Minibinder mutations against a cupin type-1 domain-containing protein

The surface covered by the binder centred on a short strand of the target and the loop following it, with aromatic side chains nearby and charged residues around the rim. The target was a cupin type-1 domain-containing protein from Pseudomonadota, and the binder was a helical miniprotein of 70 residues. Nothing was tested at the bench: all structures and all changes in binding came from computation.

Target sequence: MTAPARTNPDANDAARTLTFEDDGTVPNNPDLPVVLLRGAVDPGAGEAAIRALYEANGWHETWTASVFDYQHYHPDAHEALCVAQGWADIQIGGPSGEILRVSAGDAMILPAGVGHCRCDKSDDFQICGGYPSDQPHATVIRAPDERRPDHVDQIAALSRPKTDPIFGEGGALVVLWG

Starting binder sequence: MTLLEEAKEILKKEASPEDYQKFLAQVEKDKAEGVSFKGNPSALFKALKSVTTDPELIKLGDDFVDAHAH

Here is the predicted structure of the unmutated complex.
């Protein structure tokens, strides 16, 4: 039985947003920012505790794996990511987007449509993902070849979660996407 | 097929019998310690890395995690 990871309220207060426009390759999300929460959980918490935290906050279909090393997005689900171990350089927002180094304890919440691609990682890299309860099936769209025009409408129609995957009700995600 | 079953089939074909048996033993030890492999290709790769330094098997495990990435 694994307790949810302990959270760091300073990360909630210091949430950073990044907004990306459609660049032709990936749709991104012009309405919702990426939310970056550095140091959101204890860096030694471990993957099981992070996944337990997601479940406690109503984010489900959790996993512990990596991020694909090709440009992709999900038109049908928002995605929580929190690094459990090691580090990665992840390009966010498409081929002209921003490359962010993320390390154990850092979280990123990607709205549907935001392109992402792992550029580099440590040998021991592990990252935990999860999805809002009403978005349980994140379709992987490899950009640009698999992109369809109807993905923009699908992204725009998607509901906003009522909880932050790290901070729960009233957390930074809810405030910033609200 | 579960991630564990898929990993077992791959390693049964690709690993030496000794490395395969070490992997199976490590998986059972990890289960006894409460590790779940559901949605967790990374835990399977960690188990593999704990029993071998064979660079071909390490690449195979890394490729497995990448194949089950998000």
């Amino acid at each position: 039985m694994t307790a949810p990871a302990r959270t760091n309220p300073d990360a909630n207060d210091a949430a950073r947003t990044l907004t990306f426009e459609d660049d032709g390759t990936v749709p991104n999300n012009p309405d919702l920012p990426v939310v970056l929460l550095r140091g959101a959980v204890d860096p030694g918490a471990g993957e099981a505790a992070i996944r337990a935290l997601y479940e406690a906050n109503g984010w489900h279909e959790t996993w512990t794996a990596s991020v694909f090393d090709y440009q992709h997005y999900h038109p049908d689900a928002h995605e929580a990511l929190c690094v459990a171990q090691g580090w990665a350089d992840i390009q966010i927002g498409g081929p002209s987007g921003e490359i962010l180094r993320v390390s154990a304890g850092d979280a990123m919440i990607l709205p549907a449509g935001v392109g992402h691609c792992r550029c580099d990682k440590s040998d021991d890299f592990q990252i935990c993902g999860g999805y809002p309860s009403d978005q349980p099936h994140a379709t992987v769209i490899r950009a640009p070849d698999e992109r369809r025009p109807d993905h923009v409408d699908q992204i725009a129609a998607l509901s906003r979660p009522k909880t932050d995957p790290i901070f729960g009700e009233g957390g930074a995600l809810v405030v910033l996407w609200g | 097929m579960t991630l564990l079953e898929e990993a077992k089939e791959i390693l049964k074909k690709e690993a030496s019998p000794e490395d395969y048996q070490k992997f199976l033993a490590q998986v059972e030890k990890d289960k006894a310690e409460g590790v779940s492999f559901k949605g967790n290709p990374s835990a399977l790769f960690k188990a593999l890395k704990s029993v071998t330094t064979d660079p071909e098997l390490i690449k195979l495990g890394d490729d497995f995690v990448d194949a089950h990435a998000h």

At the start, binder residues 38 to 42, running from a loop into helix 3, lay against target Thr64 and Ala65 and reached target Glu47 and Arg51. Helix 4 formed salt bridges to target Arg118 and Lys121, and the binder's last two residues followed target Ser66 to Phe68. Every mutation below was made in the binder, and each variant was compared with the working design, the best one up to that point.

Trial 1. With p.Glu33Asn and p.His70Phe, the design was predicted to bind more tightly. Binder position 33, in helix 2, had no lasting target contact with either residue. At the C-terminus, Phe70 rested against target Trp63 as histidine had, and kept the main-chain hydrogen bonds to target Ser66, Phe68 and His72, but lost the bond to target Tyr131. A nonpolar ring may have suited these aromatic surroundings, though the contacts showed no gain and neither mutation was tested alone. Both entered the working design.

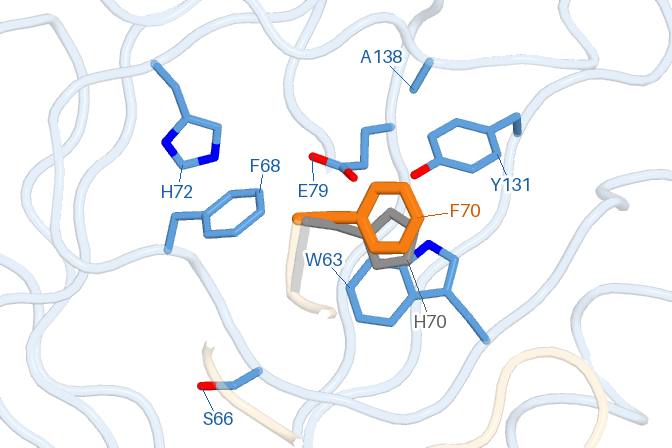
Binder p.His70Phe beside target Trp63, Ser66, Phe68, His72 and Tyr131, with the old side chain gray, the new one orange and the target's residues blue. Here and below, any dashes link polar atoms that lie close in one sampled model; the text counts only contacts that most of the models share.

Trial 2. The pair p.Asp66His and p.Ala69Lys gave a far poorer predicted binder, which the model could not place reliably. Binder Asp66, in helix 4, had formed a salt bridge with target Arg118, despite lying near the like charge of target Asp69. Binder Ala69, in the terminal loop, had nestled against target Ser66, Val67 and Phe68. Histidine removed the negative charge and lysine added length and a positive one, so either could have been responsible. Neither was kept.

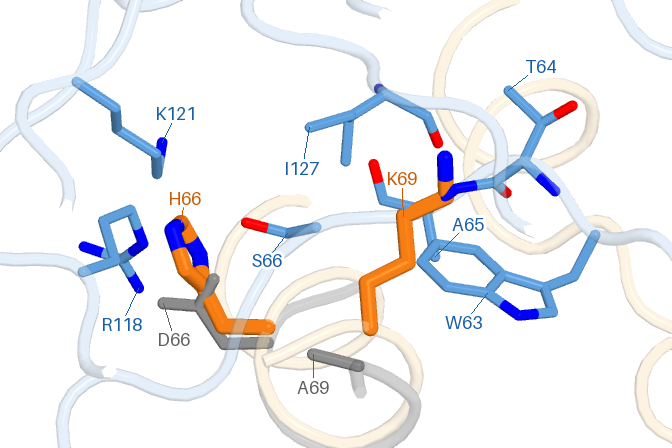
Binder p.Ala69Lys and p.Asp66His, laid onto the earlier design's pose, near target Ala65, Ser66, Arg118 and Lys121.

Trial 3. On its own, p.Ala69Asn was predicted to bind much more weakly, and the binder's position became uncertain. The alanine methyl group had fitted against target Ser66 to Phe68, and a larger, polar amide probably could not be accommodated there. Alanine stayed.

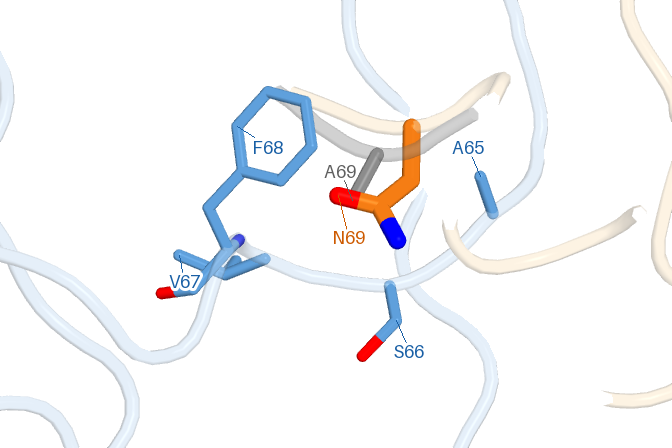
Binder p.Ala69Asn with target Ala65, Ser66, Val67 and Phe68.

Trial 4. Combining p.Lys13Glu, p.Pro41Ala, p.Ala67Glu and p.Phe70His produced a much poorer predicted binder. Binder position 13, in helix 1, stayed clear of the target, and position 67, in helix 4, only grazed target Phe68 before and after. His70 recovered the hydrogen bond to target Tyr131. In helix 3, Ala41 exchanged proline's contact with target Ala65 for a main-chain hydrogen bond to target Thr64, while binder Ser42 lost its bond to the Thr64 backbone. Removing the rigid proline may have rearranged this turn, but the four effects could not be separated. The variant was dropped.

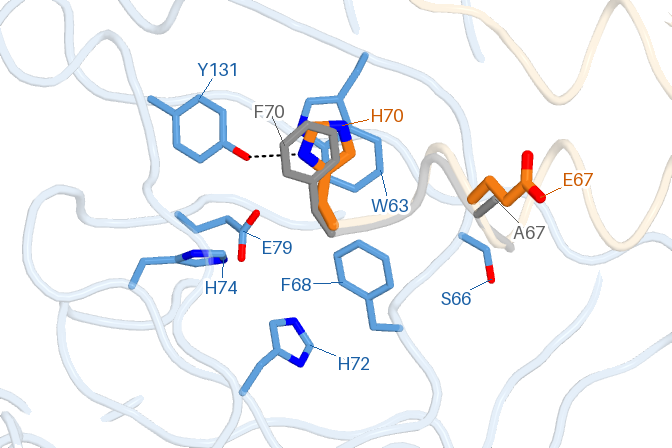
Binder p.Phe70His and p.Ala67Glu with target Trp63, Ser66, Phe68, His72 and Tyr131.

Trial 5. After p.Asn40Leu and p.Phe70Tyr, the design was predicted to bind far more weakly, with no dependable binding mode. Binder Asn40, in the loop before helix 3, had hydrogen-bonded to target Glu47, which a leucine side chain cannot do. Tyrosine added a hydroxyl to the ring beside target Trp63 and may have crowded it. The working design was unchanged.

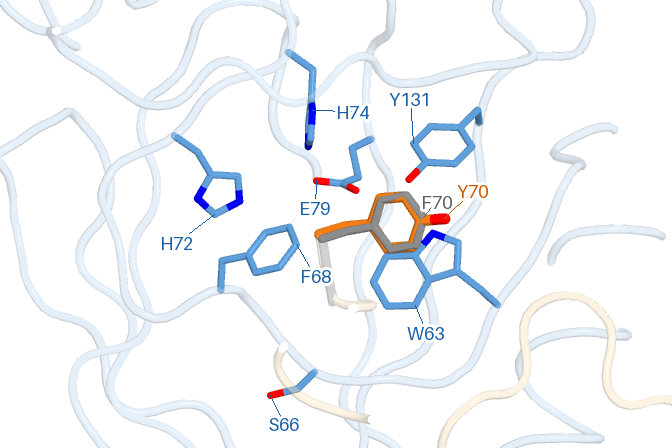
Binder p.Phe70Tyr among target Trp63, Phe68, His74, Glu79 and Tyr131.

Trial 6. A far poorer predicted binder resulted from p.Gly39Asn with p.Ala69Met. In the loop, binder Asn39 kept glycine's main-chain bond to target Thr64, and added a hydrogen bond to the backbone of target Thr62 and contact with target Trp63. Met69 still touched target Ser66, Val67 and Phe68, but neighbouring binder Phe70 lost its main-chain bonds to Ser66 and Phe68. Binder Asp66 also no longer lay close to target Asp69. The longer methionine may have pushed the binder's tail out of place. The pair was not carried forward.

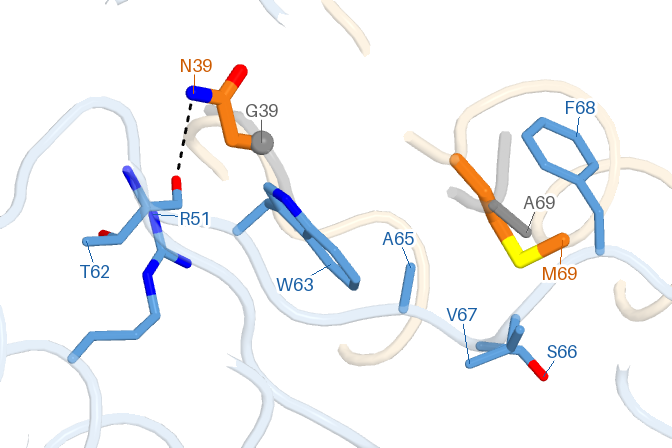
Binder p.Ala69Met and p.Gly39Asn along target Thr62, Trp63, Ser66, Val67 and Phe68.

Trial 7. The variant carrying p.Pro41Phe, p.Asp66Ile, p.Ala67Val and p.Phe70Ile was predicted to bind much more weakly and could not be docked with confidence. It put a bulky ring where binder Pro41 had met target Ala65, removed the charge facing target Arg118, and took away the aromatic partner of target Trp63. Valine also favours a helix less than alanine does. No single cause could be assigned, and all four were discarded.

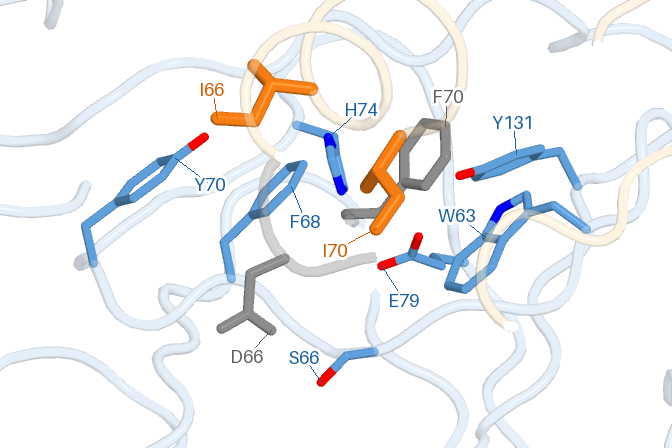
Binder p.Phe70Ile and p.Asp66Ile with target Trp63, Ser66, Phe68 and Tyr131.

Trial 8. Together, p.Ala67Ser and p.Ala69Val made a far poorer predicted binder, whose placement was unresolved. Binder Ala67 had only brushed target Phe68, whereas Ala69 had sat closely against target Ser66 to Phe68. Valine's branch next to the backbone was therefore the likelier problem, although serine could also have loosened the end of helix 4. Both alanines were retained.

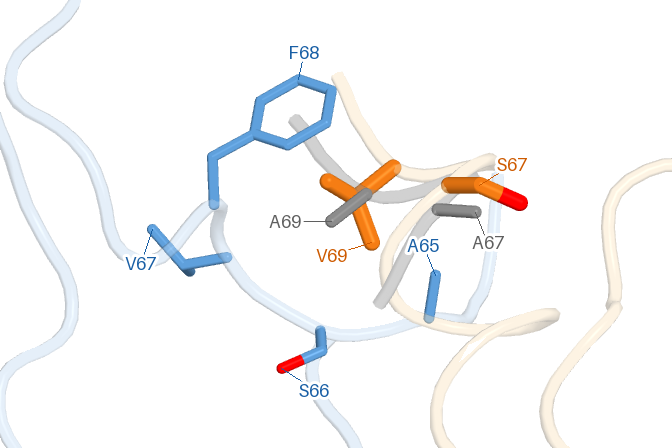
Binder p.Ala69Val and p.Ala67Ser beside target Ser66, Val67 and Phe68.

Trial 9. With p.Gly39Gln and p.Ala69Met, the design was predicted to bind far more weakly, and no trustworthy complex emerged. Binder Gly39 had paired with the backbone of target Thr64, and Ala69 had lain against the target loop. Since methionine had already accompanied a displaced tail in trial 6, little could be concluded about glutamine. The working design stood.

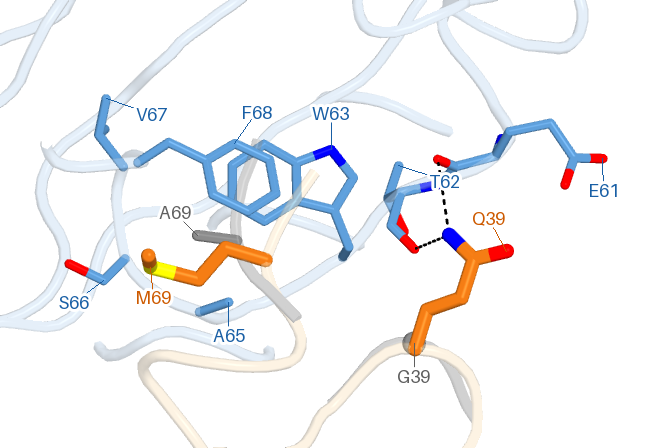
Binder p.Ala69Met and p.Gly39Gln with target Thr62, Trp63, Ser66, Val67 and Phe68.

Trial 10. The single mutation p.Gly39Asn gave a better predicted binder. Where glycine had offered only a main-chain bond to target Thr64, binder Asn39 also hydrogen-bonded to the backbone of target Thr62 and leaned on target Trp63. Asparagine tolerates many loop conformations typical of glycine, so it plausibly added these contacts without straining the loop. The result also identified Met69 as the damaging mutation in trial 6. Asn39 joined the working design.

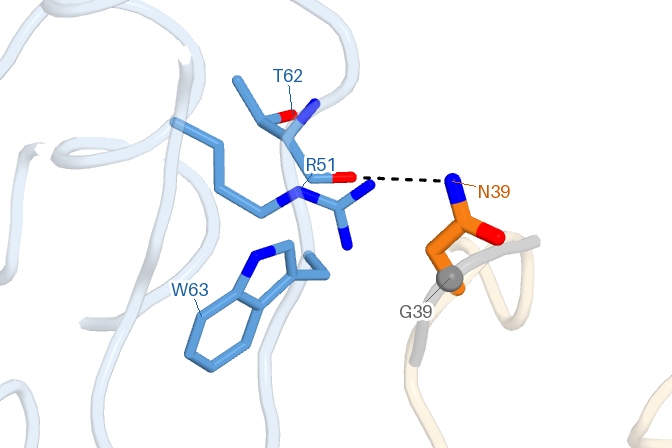
Binder p.Gly39Asn next to target Arg51, Thr62 and Trp63.

Trial 11. Introducing p.Lys49Met, p.Val65Ile, p.Ala67Ile and p.Ala69Leu left a much poorer predicted binder with no credible placement. Binder Lys49, in helix 3, had lightly touched target Asp123 and Asp124, and methionine removed a charge complementary to them. The other mutations added bulk where binder Val65 met target Ala65, where Ala67 skimmed target Phe68, and where Ala69 met the target loop. Crowding was a plausible explanation, but could not be traced to one position. None was adopted.

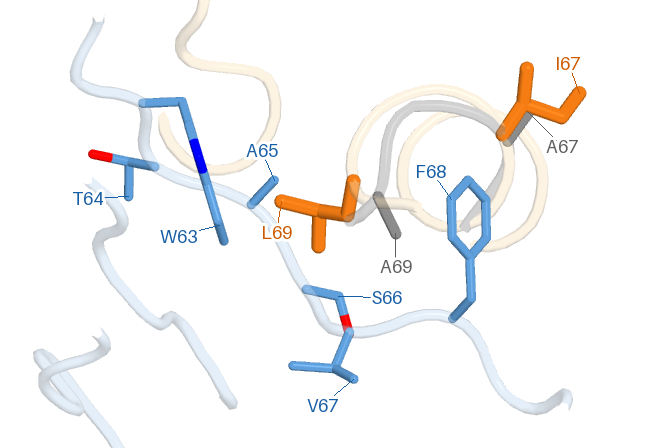
Binder p.Ala69Leu and p.Ala67Ile, laid onto the earlier design's pose, by target Ala65, Ser66, Val67 and Phe68.

Trial 12. The set p.Phe23Tyr, p.Lys31Leu, p.Ala43Gly and p.Phe70His was predicted to bind more tightly. Binder positions 23 and 31, in helix 2, and 43, in helix 3, made no persistent target contact before or after. His70 kept the contact with target Trp63 and the main-chain bonds, and restored the hydrogen bond to target Tyr131. That bond may have helped, but so might changes within the binder's fold. Because the opposite swap accompanied a gain in trial 1, neither histidine nor phenylalanine was shown to be superior. All four mutations passed into the working design.

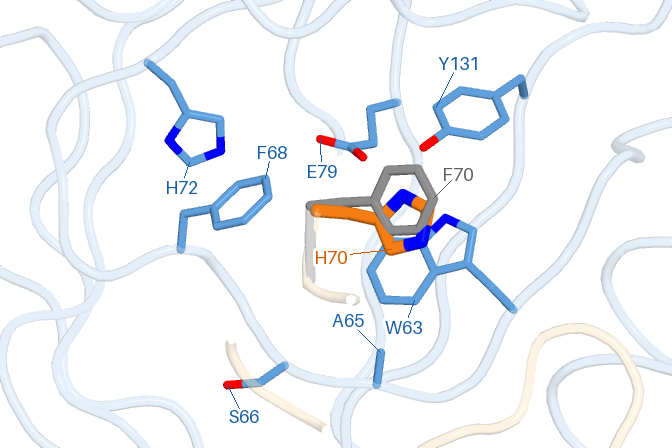
Binder p.Phe70His with target Trp63, Ser66, Phe68, His72 and Tyr131.

Trial 13. Made alone, p.Ala69Leu yielded a far poorer predicted binder. Leucine still touched target Ser66 and Phe68, but no longer Val67. Binder His70 lost its main-chain bonds to target Ser66 and Phe68, and binder Asp66 lost its salt bridge to target Arg118. As with methionine, the extra volume appeared to lever the C-terminal end away from its partners. Ala69 was kept.

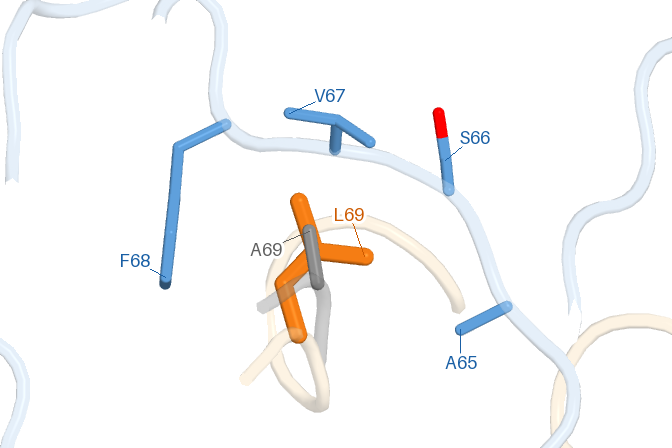
Binder p.Ala69Leu against target Ala65, Ser66, Val67 and Phe68.

Trial 14. The variant with p.Pro41Asn and p.His70Trp was predicted to bind much more weakly, and its orientation on the target was unreliable. Asparagine replaced the rigid, nonpolar ring that had touched target Ala65. Tryptophan may have been too large for the space histidine had occupied by target Trp63 and Tyr131. Either explanation was possible, and the pair was set aside.

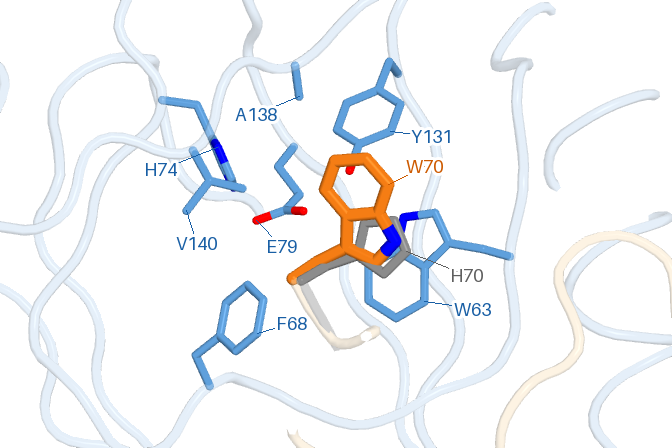
Binder p.His70Trp among target Trp63, Phe68, His74, Glu79 and Tyr131.

Trial 15. A much poorer predicted binder, lacking a well-defined binding mode, came from p.Asn39Ile, p.Ser42Asp, p.Ala67Leu and p.Ala69Gly. Isoleucine had no amide to offer the backbone of target Thr62. Binder Ser42 had hydrogen-bonded to the backbone of target Thr64 and Ala65 and touched target Gln126, an arrangement unlikely to suit a carboxylate. Leucine enlarged a marginal contact with target Phe68, and glycine removed the methyl group that had met the target loop. Their separate effects were unknown, and none was kept.

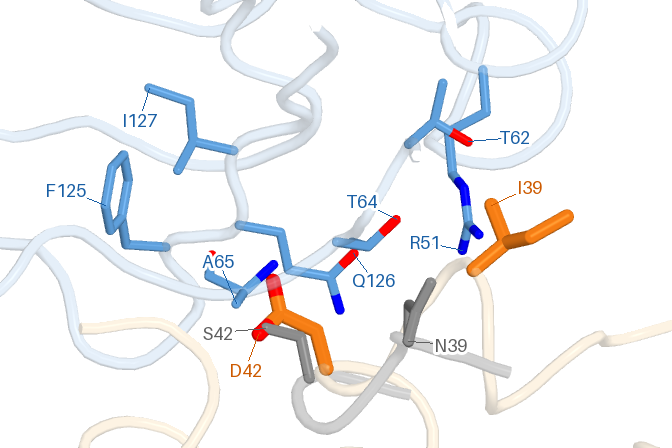
Binder p.Ser42Asp and p.Asn39Ile, laid onto the earlier design's pose, near target Thr62, Thr64, Ala65 and Gln126.

The best design overall was that of trial 12, which differed from the start by p.Phe23Tyr, p.Lys31Leu, p.Glu33Asn, p.Gly39Asn and p.Ala43Gly. It was a far better predicted binder than the starting design, and its interface was modelled with confidence.

Final binder sequence: MTLLEEAKEILKKEASPEDYQKYLAQVEKDLANGVSFKNNPSGLFKALKSVTTDPELIKLGDDFVDAHAH

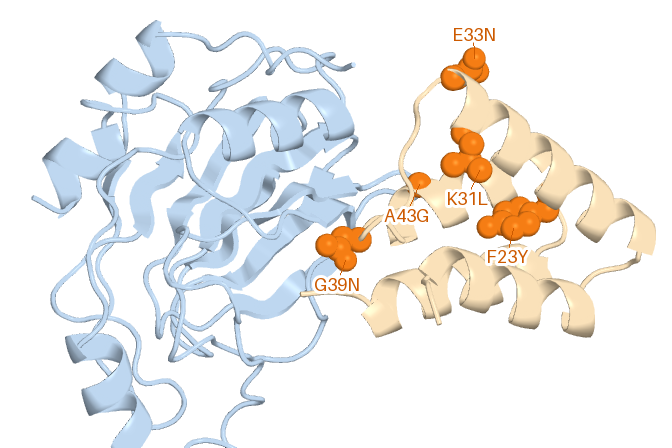
The whole final complex, with the target pale blue, the binder pale orange and the side chains that differ from the start as orange spheres.

The predictions favoured a binder that followed the target's backbone closely from Thr62 to Phe68. The clearest preferences were at binder position 39, where asparagine improved on glycine and reached target Thr62 and Trp63, and at position 69, where alanine's small methyl group suited the target loop. Binder position 70 accepted histidine or phenylalanine beside target Trp63, with its main chain bonded to target Ser66 and Phe68.

The favoured designs also retained binder Asn40 to hydrogen-bond with target Glu47, Pro41 and Val65 as compact nonpolar partners for target Ala65, and Ser42 as a small hydroxyl against the target strand. At the rim, binder Asp62 and Asp66 paired with target Lys121 and Arg118, while binder Lys38 and Lys49 hydrogen-bonded to target Arg51 and Asp123. These positions were changed only in combination or not at all, so their individual importance remained uncertain. Above all, the predictions argued against a side chain larger than alanine at binder position 69, and against changes that disturbed the main-chain hydrogen bonds of the binder's tail.